The target was a peptidase A2 domain-containing protein from a Thermoproteota archaeon, possibly just one domain of it: MRVPYSREYDPPAPVIEVTVKPPKGKGVRVKALIDSGADISAFPRELLRELKLVPGSLVKVQGYDGSIEEIYSYFIEVDVKGIVKDIVEAVPGEHMLLGRNFLRLVNVTLRGKENELEIVDP

The starting binder was a nanobody of 118 residues: QVQLQESGGGLVQAGGSLRLSCAASGYTLSDDLMGWYRQAPGKEREFVAAITARRRTFYADSVKGRFTISRDNAKNTVYLQMNSLKPEDTAVYYCAAFNFWEDNPDYWGQGTQVTVSS

The predicted pose of the binder on its target:
Amino acid sequence: MRVPYSREYDPPAPVIEVTVKPPKGKGVRVKALIDSGADISAFPRELLRELKLVPGSLVKVQGYDGSIEEIYSYFIEVDVKGIVKDIVEAVPGEHMLLGRNFLRLVNVTLRGKENELEIVDP
Amino acid sequence: QVQLQESGGGLVQAGGSLRLSCAASGYTLSDDLMGWYRQAPGKEREFVAAITARRRTFYADSVKGRFTISRDNAKNTVYLQMNSLKPEDTAVYYCAAFNFWEDNPDYWGQGTQVTVSS
Repeated sequence: MRVPYSREYDPPAPVIEVTVKPPKGKGVRVKALIDSGADISAFPRELLRELKLVPGSLVKVQGYDGSIEEIYSYFIEVDVKGIVKDIVEAVPGEHMLLGRNFLRLVNVTLRGKENELEIVDP
Repeated sequence: QVQLQESGGGLVQAGGSLRLSCAASGYTLSDDLMGWYRQAPGKEREFVAAITARRRTFYADSVKGRFTISRDNAKNTVYLQMNSLKPEDTAVYYCAAFNFWEDNPDYWGQGTQVTVSS
């Protein structure tokens, strides 16, 4: 599947549509940035609104000032239509990011000269 | 009438091994995320390991390389192989099942005690 970069960013960025689903919640369709610089995926806490979250591991995340914080991850289902539907760990954050823990499930090609990405599950 | 029943706990010396089992009844383990959690006295329950229906595994950093989670769908059972046990692994170990596709409650077992002596 080939997807144009999002022009909501300047310069345009590799953003895909993904449905995220916490336990006992409806799936929510969101746009998430492909971020190979992130170890773990992140989503806003309000997206993870269900009172019941599936707790994951205690993970260390580095803040902008270089400080290390320990926060709990949570298990969520991510669904990229026609490509992959699986469970990943995610942390609460300000942005919607698909990190390397998601990227290990698929092959992604960044075609910067065309401002598009290709995503497949071979 | 869903039930999760843990077994295989006990007393073991540091460096030893135990294998925990979690048998499900009244429920077929198909789509669920299955997990092991533990709680030591005076501490909050913490994540240990989880396994998806596609057998992808997740481990807390404190157990990586020592513990292995697996599932046998034919026996409707999830296992936790615990090697190189340390006194800090002493806790009650709970099996849990989480379904992401139906409005089912989470299921938790009764817990099994693991005690690691130095």

The site lay mainly on the target's strands, where hydrophobic V54, F75, I76 and I87 sat alongside acidic E77, D86 and E89, near a lysine-rich stretch from K21 to K26. The nanobody met it with all three CDR loops and framework residues Y37 and F47. We'll number each chain sequentially, without an antibody scheme. Every structure and binding change here was predicted by computation, and none was measured.

## Variant 1: W101S

We begin in CDR3, where serine replaced W101, which had hydrogen-bonded to target E77 and rested against both it and K85. Predicted affinity was higher, and this became the working design. S101 only grazed target K21, so new contacts didn't explain the gain; perhaps the tryptophan had been awkward to accommodate.

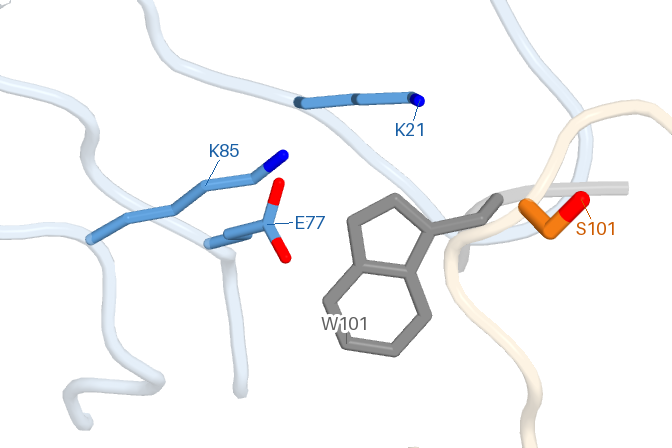
W101S near target K21, E77 and K85, with the old side chain gray, the new one orange and target residues blue. Dashes in these pictures mark polar contacts in a single prediction; the description keeps to bonds found in a majority of the models.

## Variant 2: E102D

Next door, E102, which just brushed target K21, was shortened to aspartate. The variant ranked about level and wasn't kept. D102 retained the charge but found no lasting partner, so apparently little was gained or lost.

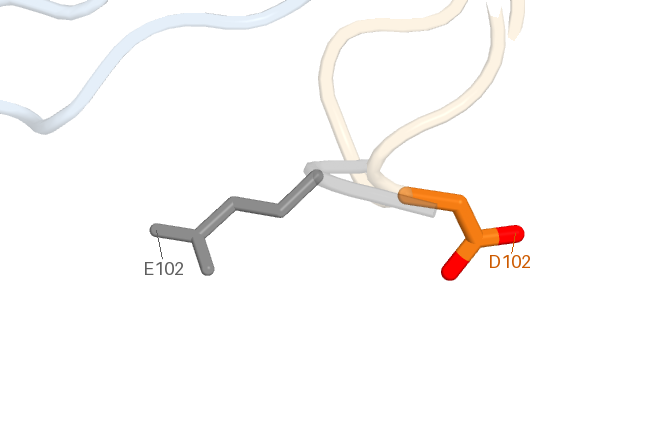
E102D, with the old binder laid onto the new pose and no target residue near enough to draw.

## Variant 3: P105E

Farther along CDR3, glutamate replaced P105, which had lightly touched target K24. This scored above the working design and was carried forward. E105 made no stable contact here, though a general attraction to the target's lysines may have helped.

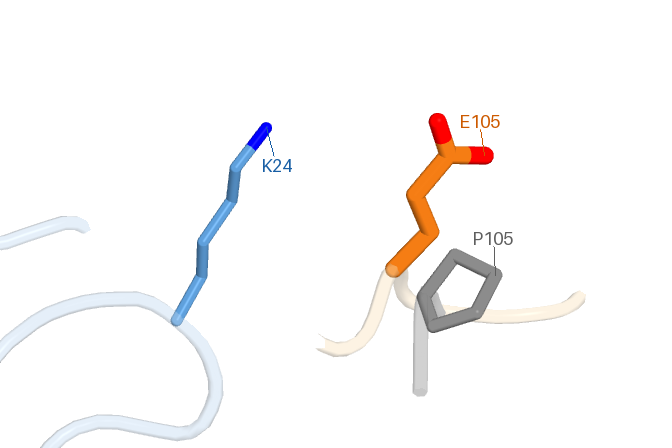
P105E beside target K24.

## Variant 4: E102D

E102D came up again, with E102 now lying against target K26. Predicted affinity hardly moved, and glutamate stayed. The aspartate skimmed target K21, seemingly trading one modest contact for another.

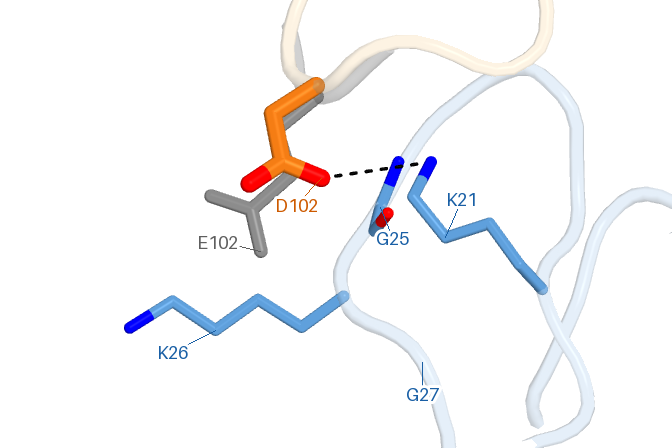
E102D with target K21, G25, K26 and G27.

## Variant 5: L33W, Y59F, F100V

Three replacements came together. L33 in CDR1 had touched target F75 and I87, Y59 in CDR2 had no regular target contact, and F100 in CDR3 had nestled among target P22, P23, V54, I76, E77 and I87.

The modelled interaction got far weaker, and all three were dropped. W33 added contacts with target P23 and V54, F59 stayed uninvolved, and V100 held none of the ring's contacts. Losing that ring was the likeliest cause, although this variant didn't isolate it.

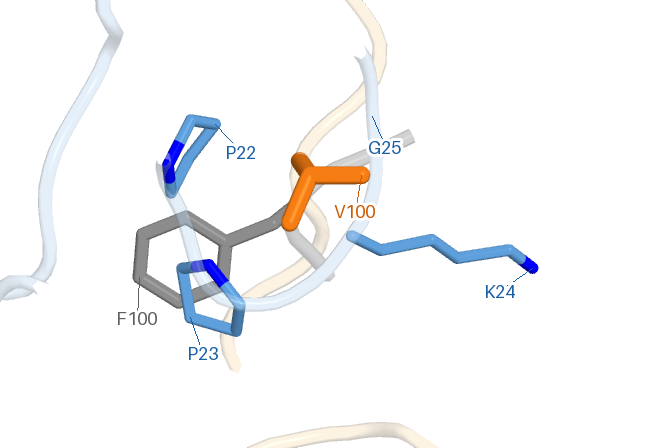
F100V near target P22 through G25, with the old binder laid onto the new pose.

## Variant 6: F100R

Here F100 alone, in that same largely hydrophobic niche, became arginine. Predicted affinity was far lower, so phenylalanine stayed. R100 formed a salt bridge with target E77 and met P23 through packing and a backbone hydrogen bond, while binder A50 reached target F75. Those gains probably couldn't repay the lost ring packing and a positive charge near target K21 and K85.

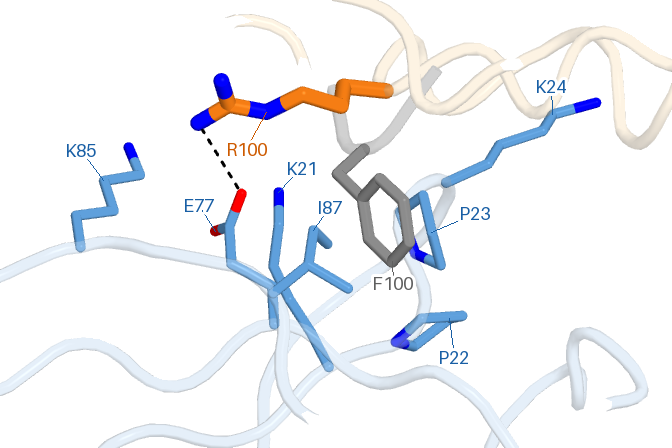
F100R among target K21, P23, E77, K85 and I87.

## Variant 7: L33N, R56K, F100Y

This set changed L33, against target F75 and I87, F100 in its niche, and R56 in CDR2. That arginine had paired with target D86, hydrogen-bonded to the I87 backbone and touched L105, despite lying near target R104.

The variant ranked far worse and was discarded. It couldn't be placed reliably on the target, leaving no new contacts to interpret. Added polarity at hydrophobic positions and the loss of arginine's bonding geometry were both plausible causes.

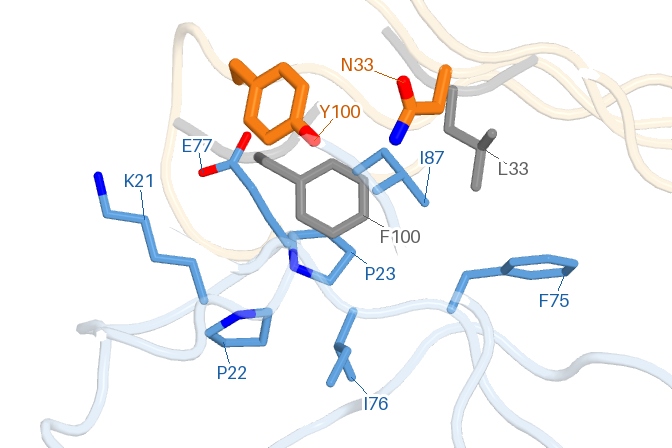
F100Y and L33N near target P23, F75, E77 and I87, with the variant laid onto the earlier design's pose.

## Variant 8: L33M

Methionine took the place of L33 beside target F75 and I87. The modelled interaction was essentially unchanged, and leucine remained. M33 touched target V54 and F75, suggesting that another aliphatic side chain could serve about equally well.

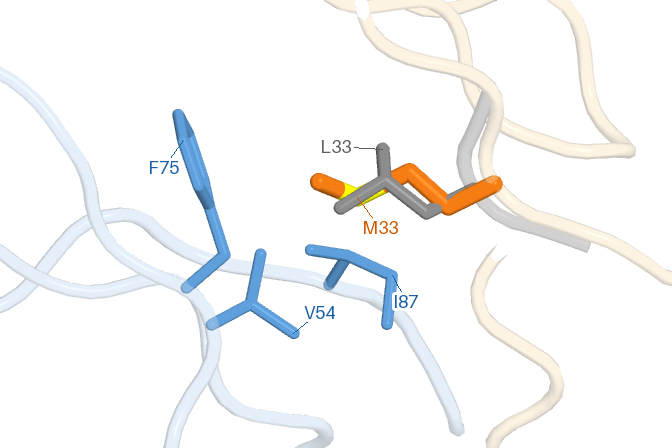
L33M with target V54, F75 and I87.

## Variant 9: R54N, E102D, N104G

R54 in CDR2 had only skimmed target K85 and D86. In CDR3, E102 had leaned on target K26, and N104 had brushed target P23 and K24. With all three replaced, the variant ranked better and became the working design.

N54 hydrogen-bonded to target D86. D102 made a salt bridge with target K21 and a backbone-to-backbone hydrogen bond with G25, while G104 remained at the margin. Binder S101 also gained a backbone hydrogen bond to target K21. Remember that E102D alone had twice made little difference. Glycine may have let the loop settle where aspartate could pair, but the credit couldn't be divided.

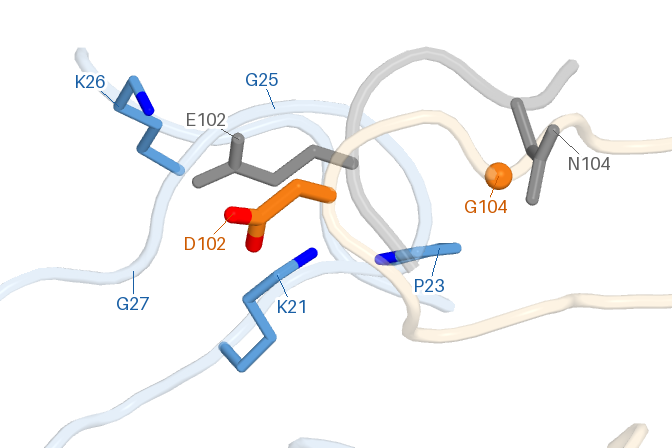
E102D and N104G with target K21, P23, G25 and K26.

## Variant 10: R56W, D102Q, E105K

Each of these positions now held a salt bridge: R56 with target D86, D102 with target K21, and E105 with target K24. The variant scored far below the working design and was set aside.

W56 lay against target R104 and L105 without arginine's polar bonds, Q102 and K105 had no lasting contacts, and binder F100 lost its packing against target K21. The missing charge pairs probably mattered together, and K105 may also have been repelled by the target's lysines.

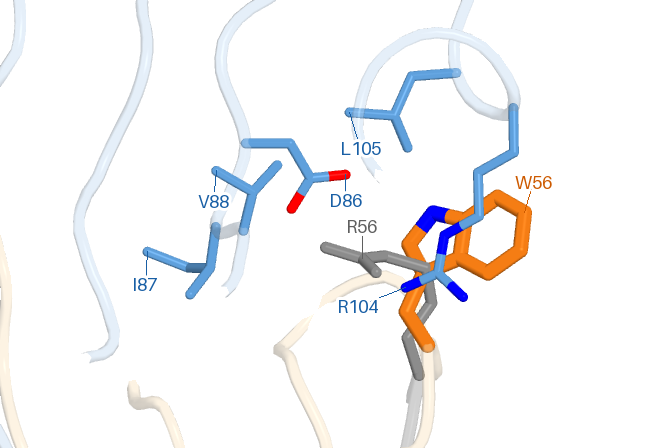
R56W with target D86, I87, R104 and L105.

## Variant 11: T52I

In CDR2, T52 had rested on target I87. With isoleucine there, predicted affinity was lower, so threonine stayed. I52 touched the same residue, leaving the drop unexplained by contacts; the extra bulk or missing hydroxyl may have mattered.

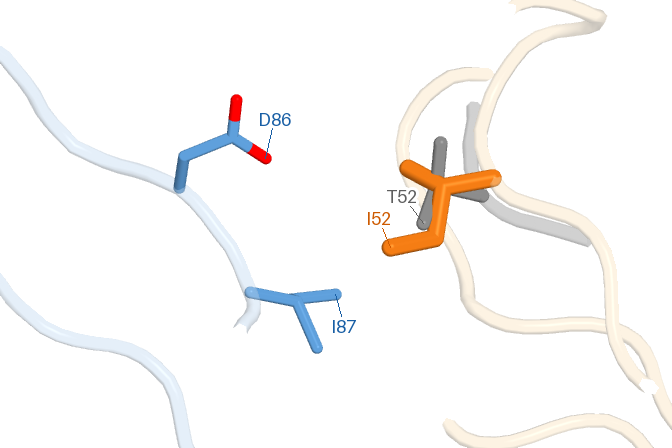
T52I beside target D86 and I87.

## Variant 12: F58Y

Tyrosine added a hydroxyl to CDR2's F58, which lay against target F75 and E89. This ranked worse and wasn't adopted. Y58 kept both neighbours, so the reason was unclear, though its hydroxyl may have lost water without gaining a hydrogen bond.

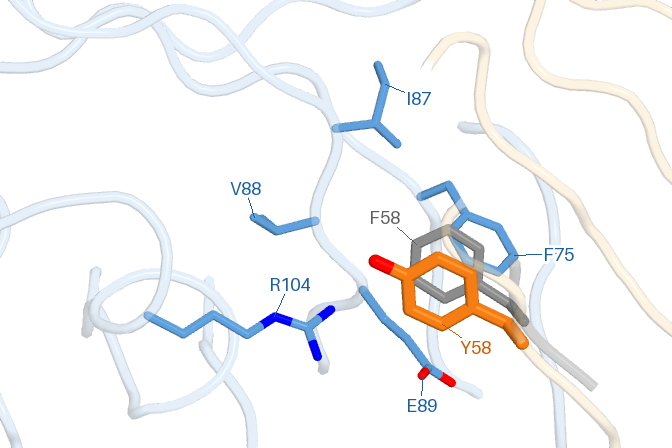
F58Y with target F75, I87, E89 and R104.

## Variant 13: F58M

The same ring against target F75 and E89 was then exchanged for methionine. The modelled interaction got weaker, and F58 was retained. M58 reached only target F75. Taken with tyrosine, this suggested a preference for a plain aromatic ring.

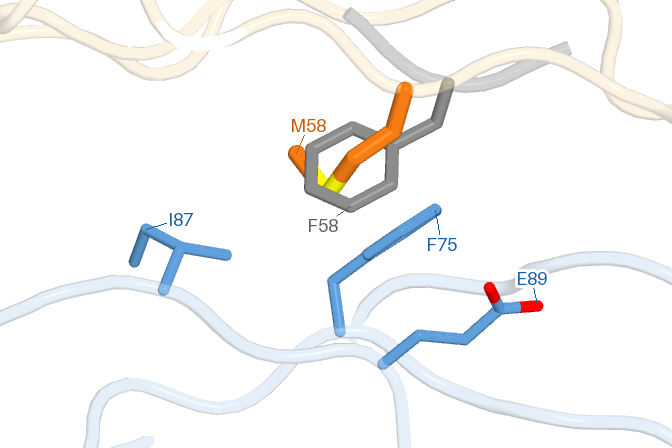
F58M with target F75, I87 and E89.

## Variant 14: S101T

Back in CDR3, threonine replaced S101, which had a backbone hydrogen bond to target K21. The two ranked about equally, and serine stayed. T101 kept that bond, which presumably depended little on the side chain. Elsewhere, binder R56 gained packing against target D86, while F100 lost its backbone bond to target K21.

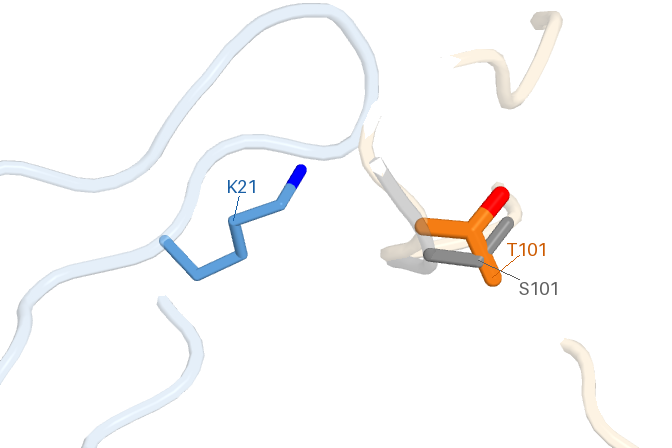
S101T beside target K21.

## Variant 15: N99G, F100E, G104P

In CDR3, N99 and G104 had only grazed target P23 and K24, whereas F100 had filled its niche and bonded to target K21. Predicted affinity was far lower, and the working design stood.

G99 and E100 merely brushed target P23 and K24. Binder S101 and D102 lost their bonds to target K21, and F98 left target P23. P104 gained a backbone hydrogen bond to target K24, and CDR2 picked up some packing. A charge replacing the ring probably unseated CDR3, though glycine and proline could also have reshaped it.

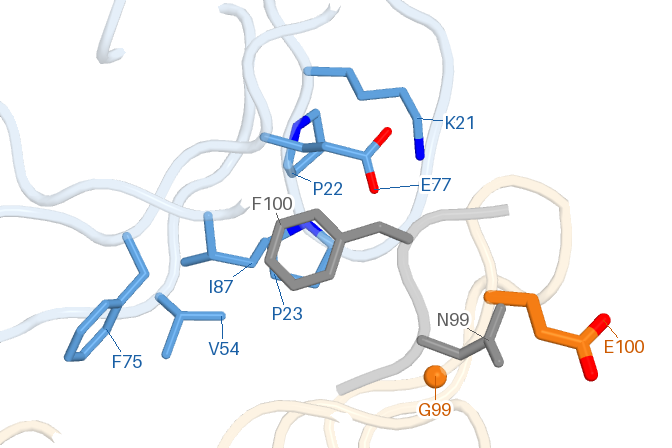
F100E and N99G with target K21, P23, V54, E77 and I87.

## Variant 16: T52S, D102E, E105P

T52 had touched target I87, D102 had bonded to target K21 and G25, and E105 had paired with target K24. This combination scored far below the working design and wasn't kept.

S52 still met target I87, but E102 only skimmed target P23, and P105 scarcely reached target K24. Binder F58 and F100 gained contacts with target I87 and F75, respectively. Losing the salt bridges seemed the likeliest explanation, although serine's share was unknown.

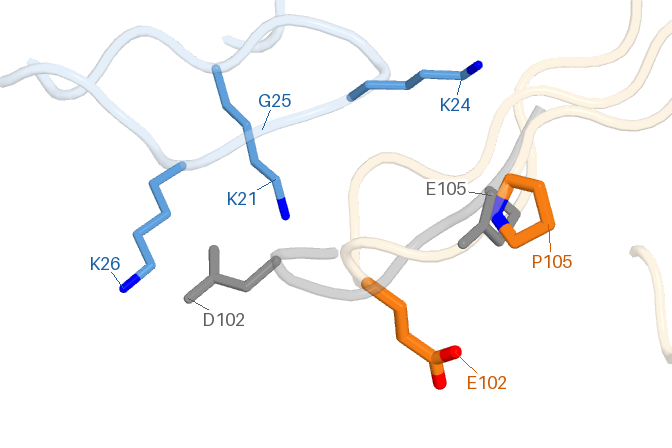
D102E and E105P with target K21, K24, G25 and K26.

## What the predictions favored

The best design was variant 9, which carried R54N, W101S, E102D, N104G and P105E. It ranked far better than the start, with a confidently predicted interface.

Its sequence was: QVQLQESGGGLVQAGGSLRLSCAASGYTLSDDLMGWYRQAPGKEREFVAAITANRRTFYADSVKGRFTISRDNAKNTVYLQMNSLKPEDTAVYYCAAFNFSDDGEDYWGQGTQVTVSS

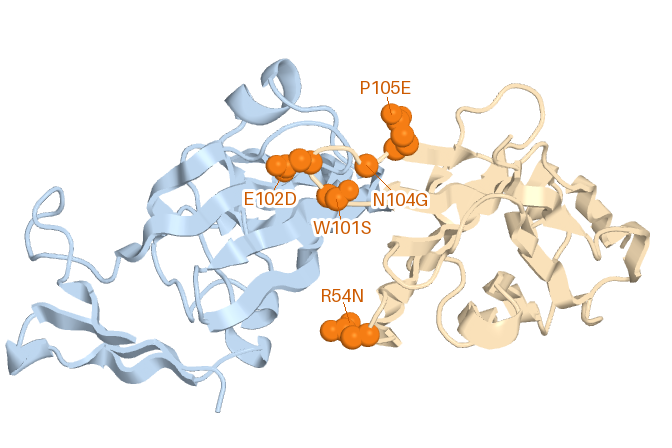
The whole final complex, with the target pale blue, the binder pale orange and side chains differing from the start as orange spheres.

So what did this target want? The predictions favored a hydrophobic centre, with binder F100 among target P22, P23, V54, I76 and I87, and binder F58 against target F75. Leucine or methionine suited binder position 33, and threonine was preferred to isoleucine at 52. Binder Y37, F47 and F98 also made contact but were never varied.

Around that centre, they favored complementary polar groups: binder N54 and R56 facing target D86, and acidic D102 and E105 facing target K21 and K24, although much of that evidence came from combined replacements. Small serine or threonine suited binder position 101, and glycine accompanied the improved loop at 104.

The predictions argued against replacing either phenylalanine at binder positions 58 and 100, putting tryptophan at 101, or stripping away the salt bridges around the hydrophobic centre.